Designing a minibinder against a Bacteroidales conserved domain protein

The target is a conserved domain protein from Bacteroidales: MNNYNKNQELIRKYIRELIDDGLKQMKDYNLSEELYGIWLKYSQQVLEITTKDYNPAILLNYLSVVMSINPQLKPFQKIGICLDYLIGVLRII

The starting binder is: MSENKKEFLKTAAAYLKKIQEAIEDIEDNDGDDDYDIDKLKQIIILAEYILDILENDEDPDSKEVKELKKATKKVLKKAKKALKELEKK

The two are predicted to dock like this:
């Protein structure tokens, strides 16, 4: 396995682990705003590390999705919207 | 200019326009302060990311990059000012 394939596999692993964690948290319909905020900050950091040099528009579009989330939604619903985007990113990396 | 860079520049320009409109809506309307504070924080994160990419661009002297930097800095200053005013309440 060459270095490019190994690095891409590591990046996909981190994004997949982020998605898996979000899916677990999304099952809690009483998820707190604090826990959502911690996961959201982590998700932005993971995307920055993994996509900034590859395609910086990926994180930019994610931040726009987050900014557009209806603030009246419950945190578990907000994570669901974020996960839809992240799953799409995994398909193109 | 790579396709990814072209996509970023086009996307950034579009979002800066939307962000400025959102800041003006917050400034002009007496909405929910907690929601407006959260939205301004997210706007600042987005604008700071745009600026970081533009400041580290391979061709920092291009007219398009310079104009986007100026627009981003203006939006960021306005968003931070609005956030400080809301947090004083």
């Amino acid at each position: 396995m060459n270095n490019y394939n190994k690095n891409q596999e590591l990046i996909r692993k981190y994004i997949r682990e982020l998605i898996d964690d979000g899916l677990k948290q999304m099952k809690d319909y009483n998820l707190s705003e604090e826990l959502y905020g911690i996961w959201l900050k982590y998700s932005q950091q993971v995307l920055e590390i993994t996509t900034k040099d590859y395609n910086p528009a990926i994180l930019l579009n994610y931040l726009s999705v987050v900014m557009s989330i209806n603030p009246q939604l419950k945190p578990f619903q907000k994570i669901g919207i974020c996960l839809d985007y992240l799953i799409g990113v995994l398909r193109i990396i | 200019m790579s396709e990814n860079k072209k996509e970023f520049l086009k996307t950034a320009a579009a979002y800066l326009k939307k962000i400025q409109e959102a800041i003006e809506d917050i400034e002009d309307n007496d909405g929910d302060d907690d929601y407006d504070i959260d939205k301004l924080k997210q706007i600042i994160i987005l604008a700071e990311y745009i600026l970081d990419i533009l400041e580290n661009d391979e061709d920092p002297d291009s007219k398009e990059v310079k104009e986007l930097k100026k627009a981003t800095k203006k939006v960021l200053k306005k968003a931070k000012k609005a956030l400080k005013e809301l947090e004083k309440k």

All structures, and all verdicts on whether a change strengthens, weakens or preserves binding, are computed rather than measured.

Does the pair Y15I and Y49K damage the interface? Yes, predicted binding suffers badly. In the starting design, binder Y15 on helix 1 lies against target L60, N61 and S64 and hydrogen-bonds to N61. Binder Y49 on helix 2 covers target P56, L59, L60 and L63 and hydrogen-bonds to the P56 backbone. Neither replacement keeps the aromatic ring, and the variant cannot be placed reliably on the target. Either substitution could be responsible. The starting design remains the parent, the design on which the next round builds.

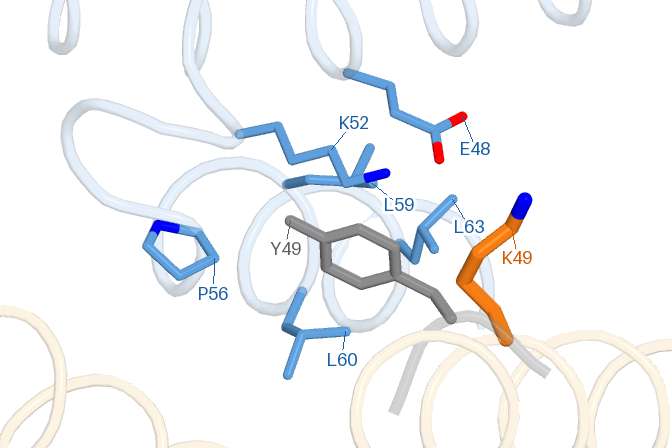
Y49K near target P56, L59, L60 and L63, with the old side chain gray, the new one orange and target residues blue. Each close-up shows one of several predicted models, with close polar atoms joined by dashes; only those that persist from model to model count as bonds in the text.

True or false: would I43L with D52S boost affinity? False; predicted affinity drops sharply. Both sit on binder helix 2. Position 43 touches target M67 before and after, but serine at 52 gives up a salt bridge to target K52, along with an unfavorable closeness to target E48. Contacts made by binder I19, Y35 and L46 also disappear. The bridge may be worth more than the repulsion costs, though this round does not isolate it.

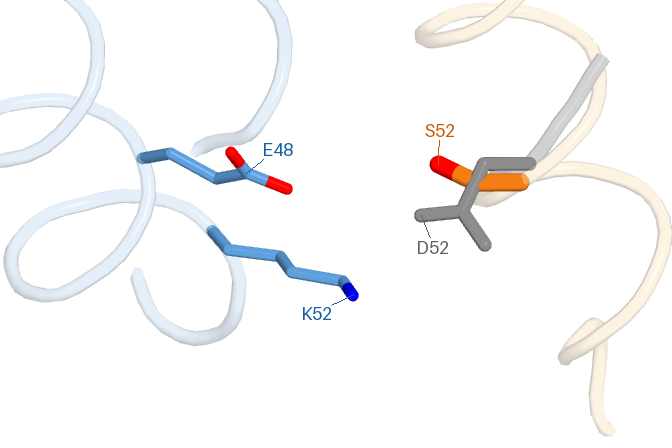
D52S beside target E48 and K52.

Before A12S and D38E go on the order sheet, do they hurt binding? No, they are predicted to help. Position 12 on binder helix 1 only grazes target L60, as alanine or serine, and position 38 on helix 2 has no lasting target contact with either acidic side chain. The contacts do not explain the gain. Both substitutions enter the new parent.

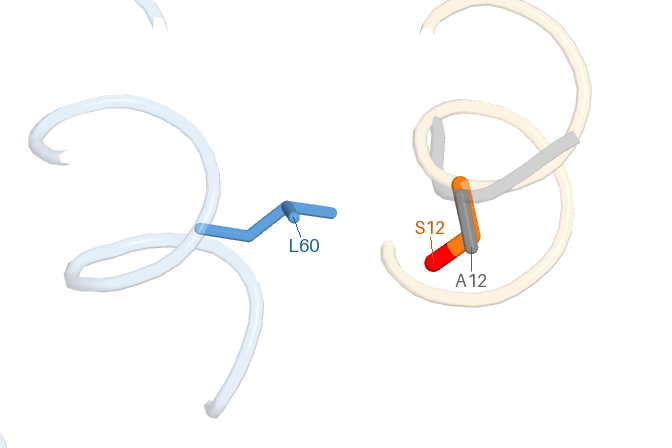
A12S beside target L60.

How does F8I compare with the parent? It probably underperforms by a wide margin. Binder F8 on helix 1 rests against target P56, A57 and L60. With isoleucine there, the binder docks differently, and position 8 meets target E34 and L35 instead. A broad, flat ring seems to hold the original patch in a way that a smaller, branched hydrophobic side chain cannot.

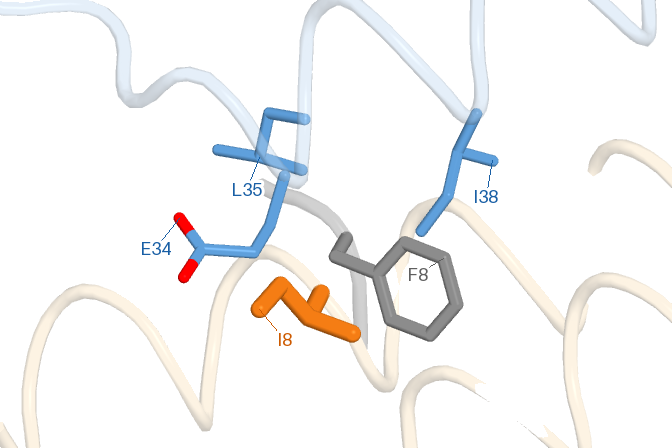
F8I near target E34, L35 and I38, with the parent overlaid on the variant's pose.

Is Q42R with Y49M enhancing, neutral or detrimental for affinity? Strongly detrimental, by prediction. On the parent's helix 2, Q42 contacts target V66 and M67, while Y49 spans the patch around target P56 and L60. Arginine adds length and charge, and methionine has neither ring nor hydroxyl. No dependable bound arrangement emerges, and the two effects cannot be separated here.

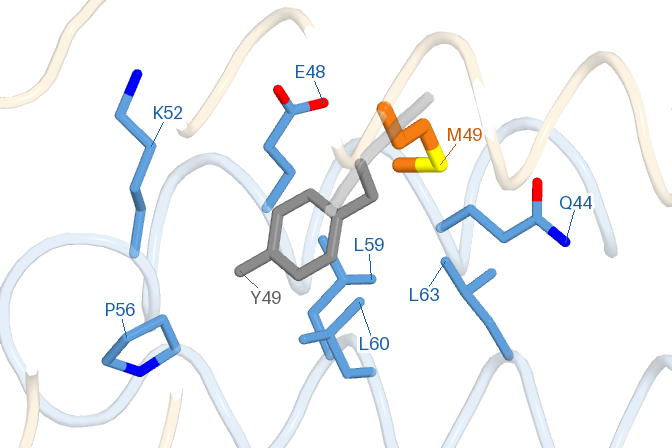
Y49M among target P56, L59, L60 and L63.

Is Y15F with K39L favorable or unfavorable for binding? It is modelled as very unfavorable. Phenylalanine at binder position 15 still touches target L60 and S64 but lacks the hydroxyl that bonds to target N61. Position 39 on helix 2 merely brushes target M67 in both designs. Binder I19, Y35 and L46 lose their respective contacts with target M67, Q72 and S64. With two substitutions present, the missing hydrogen bond is only one possible cause.

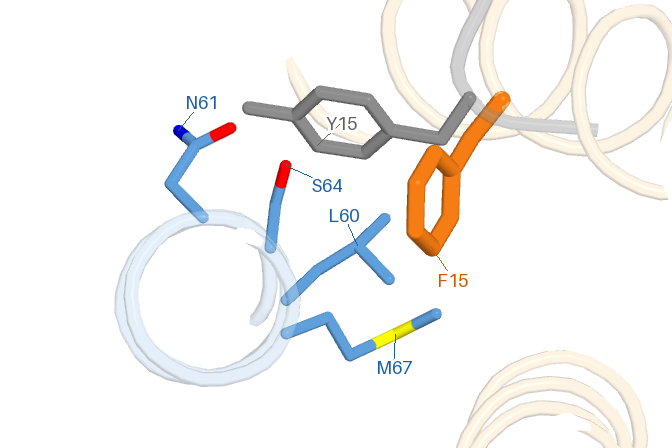
Y15F near target L60, N61, S64 and M67.

Does K39L alone damage the interface? Yes, computed binding suffers greatly. The leucine now settles against target M67, but binder I43 loses that same partner, and binder Y35 parts from target Q72. A new hydrophobic contact may simply displace more useful ones. Because K39L is so costly by itself, the previous round says little about Y15F.

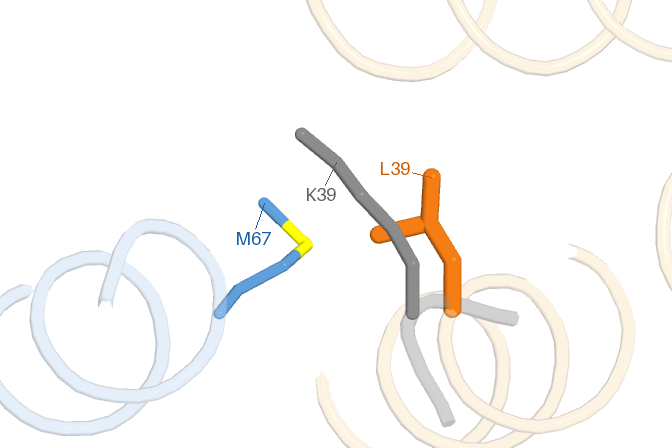
K39L beside target M67.

True or false: would F8V with I45T raise affinity? False; expected affinity goes down. The binder again docks differently, with V8 against target E34 and L35 rather than P56, A57 and L60. On helix 2, I45 contacts target L63, whereas the more polar threonine only skims target K41 and Q45. The resemblance to F8I suggests that losing the ring drives the move, although I45T may contribute.

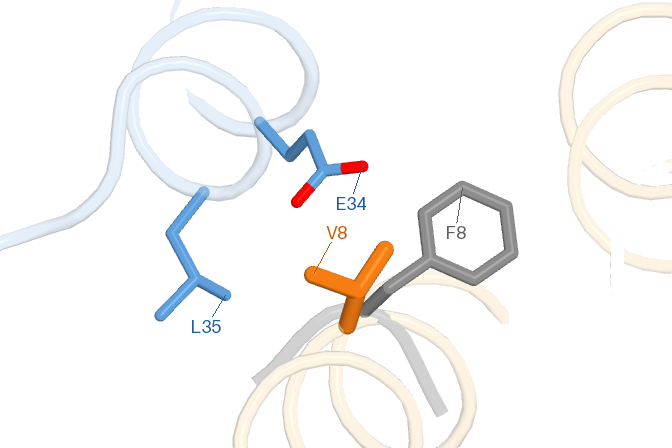
F8V near target E34 and L35, with the parent overlaid on the variant's pose.

If Y49M is ordered by itself, does it hurt binding? Yes, the predicted loss is large. Even with binder Q42 intact, the variant finds no reliable position on the target. Methionine is hydrophobic, but that apparently cannot replace tyrosine's combination of broad packing and a hydrogen bond to the target P56 backbone. Which of those matters more remains open.

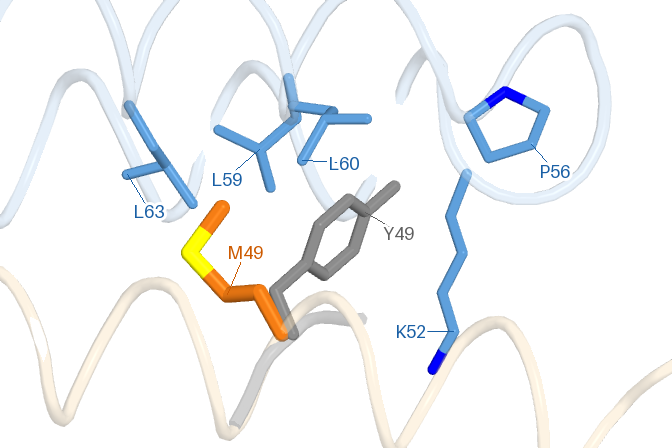
Y49M near target K52, P56, L59, L60 and L63, with the variant overlaid on the parent's pose.

How does N4F with Y49K measure up to the parent? It probably falls far short. Binder N4, early in helix 1, touches target N55 and hydrogen-bonds to the backbone of target Y54, a bond that a phenylalanine side chain cannot make. The variant's placement is too uncertain to describe new contacts. N4F is not isolated, but the result matches every other replacement of binder Y49.

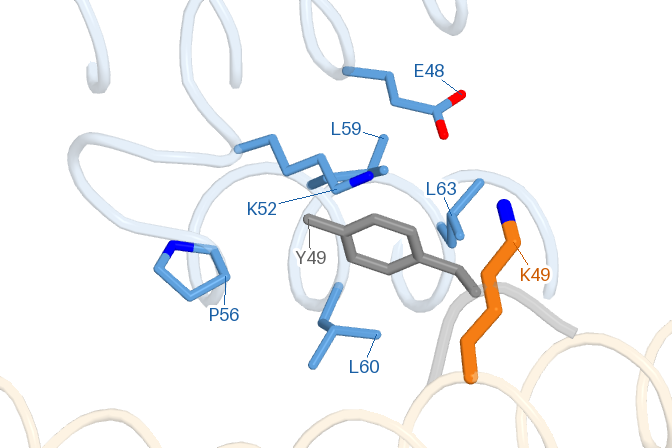
Y49K among target P56, L59, L60 and L63.

Would you class Q42N as enhancing, neutral or detrimental? Enhancing, according to the prediction. The shorter amide on binder helix 2 keeps its contact with target M67 and lets go of V66. Nearby, binder E38 and K39 now reach target P71, and E38 forms a salt bridge with target K78. The smaller side chain plausibly lets this end of the helix sit closer. Q42N joins the parent.

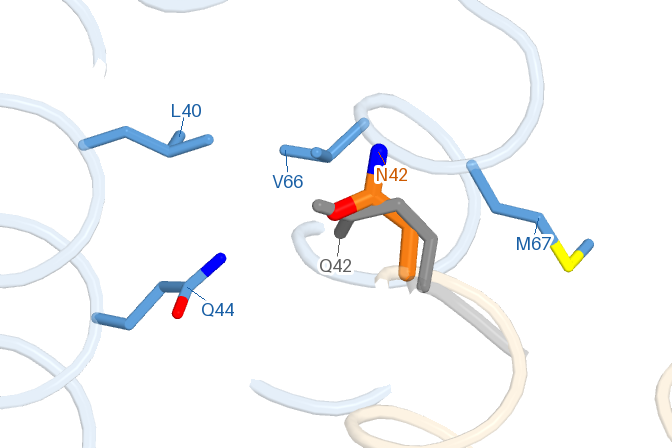
Q42N near target L40, Q44, V66 and M67.

Is the combination of F8Y and E38L favorable or unfavorable? Highly unfavorable for computed binding, with no trustworthy docked structure. Tyrosine adds a hydroxyl where binder F8 meets the nonpolar target residues P56 and L60. Leucine removes the charge that lets binder E38, lying against target P71, pair with target K78. Either change could account for the loss.

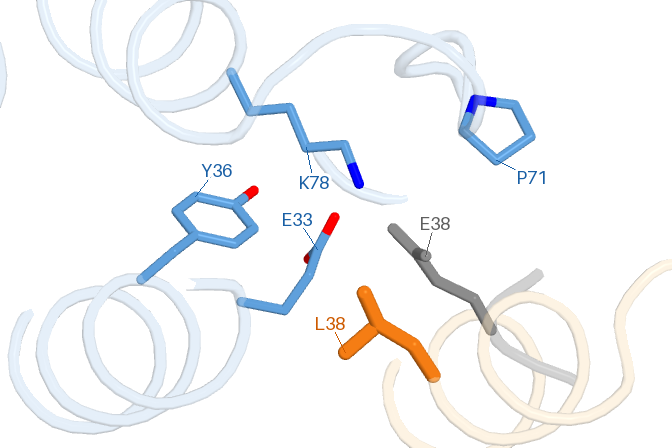
E38L near target E33, Y36, P71 and K78.

Does E38K harm the interface? Yes, binding is expected to suffer severely. Binder E38 sits near the like-charged target E33, so reversing its charge could look attractive. Yet lysine makes no stable target contact, binder Y35 leaves target Q72, and binder K39 leaves target P71. Pairing with target K78 appears to matter more than avoiding E33, and a positive side chain may be repelled by that lysine.

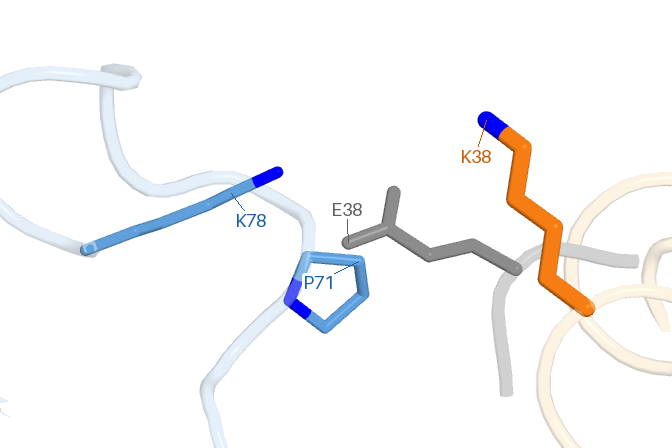
E38K beside target P71 and K78.

True or false: would Y15N with I43M increase affinity? True; predicted affinity goes up. Binder position 15 trades packing against target L60 and S64, and its hydrogen bond to N61, for a hydrogen bond to S64. Methionine at 43 maintains contact with target M67, and binder N42 gains target V66. Meanwhile, binder N4 releases target Y54 and N55, and binder E7 releases target A57, so those contacts seem dispensable here. Neither substitution can claim the gain alone, and both pass into the parent.

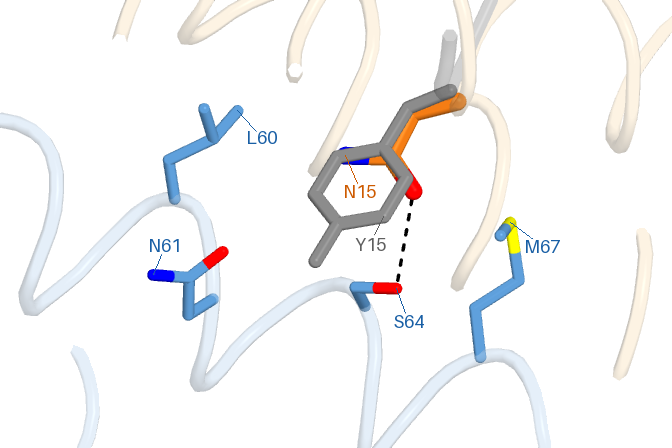
Y15N near target L60, N61, S64 and M67.

Before Y35D is ordered, does it hurt binding? No, it is predicted to be essentially neutral. At the start of binder helix 2, aspartate keeps tyrosine's contacts with target P71 and Q72 and adds a hydrogen bond to Q72. That bond may offset the loss of the ring, or the position may just be tolerant. The parent keeps Y35.

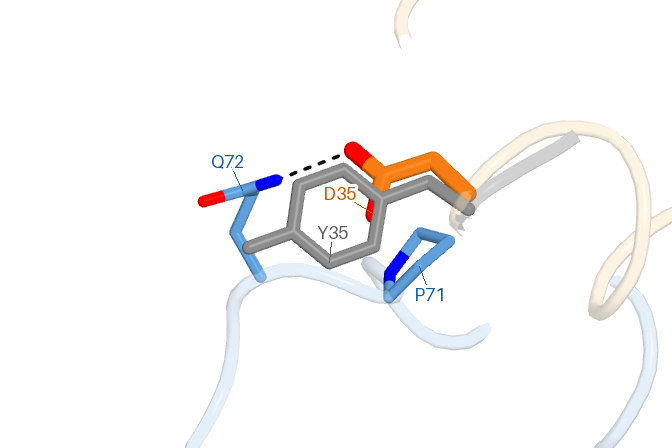
Y35D beside target P71 and Q72.

How does L46Q fare against the parent? It probably does far worse. Binder L46, in the middle of helix 2, nestles against target L63 and M67, whereas glutamine holds no persistent contact. The binder shifts, separating its I19 from target M67 and its Y35 from target Q72. A polar amide is likely a poor fit for this hydrophobic surface, where it would shed water without gaining hydrogen bonds.

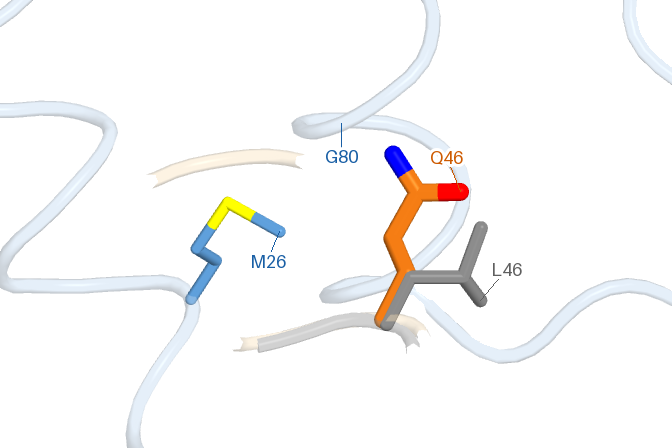
L46Q with target M26 and G80, with the parent overlaid on the variant's pose.

The best design carries A12S, Y15N, D38E, Q42N and I43M, has a confidently modelled interface, and is predicted to bind far better than the start: MSENKKEFLKTSAANLKKIQEAIEDIEDNDGDDDYDIEKLKNMIILAEYILDILENDEDPDSKEVKELKKATKKVLKKAKKALKELEKK

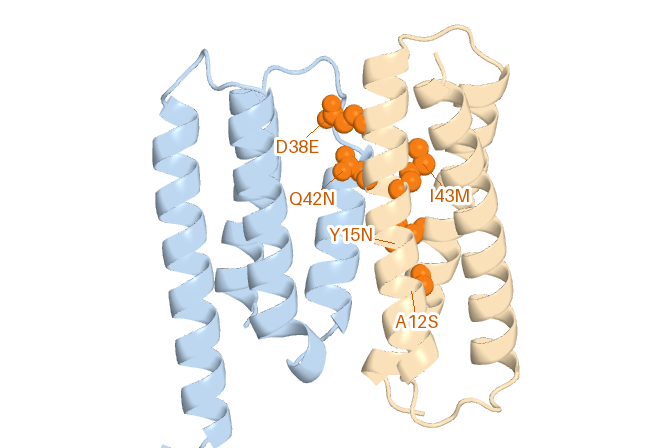
The whole final complex, with the target pale blue, the binder pale orange and side chains that differ from the start as orange spheres.

The predictions favor a binder that covers the target's hydrophobic stretch from P56 to M67. Binder F8 and Y49 supply aromatic rings around target P56 and L60, with Y49 also bonding to the backbone, and L46 supplies a nonpolar side chain against target L63 and M67. Binder T11, I19, I45, I50 and I53 extend that packing, though none is tested alone.

Around this core, the predictions favor a short amide at binder position 42 and a glutamate at 38 that reaches target K78. Binder N15 and M43 are favored as a pair, and D52, opposite target K52, seems worth keeping on less direct evidence. Binder position 35 accepts tyrosine or aspartate. The changes to avoid are removing the ring at 8 or 49, placing a polar side chain at 46, reversing the charge at 38 and introducing leucine at 39.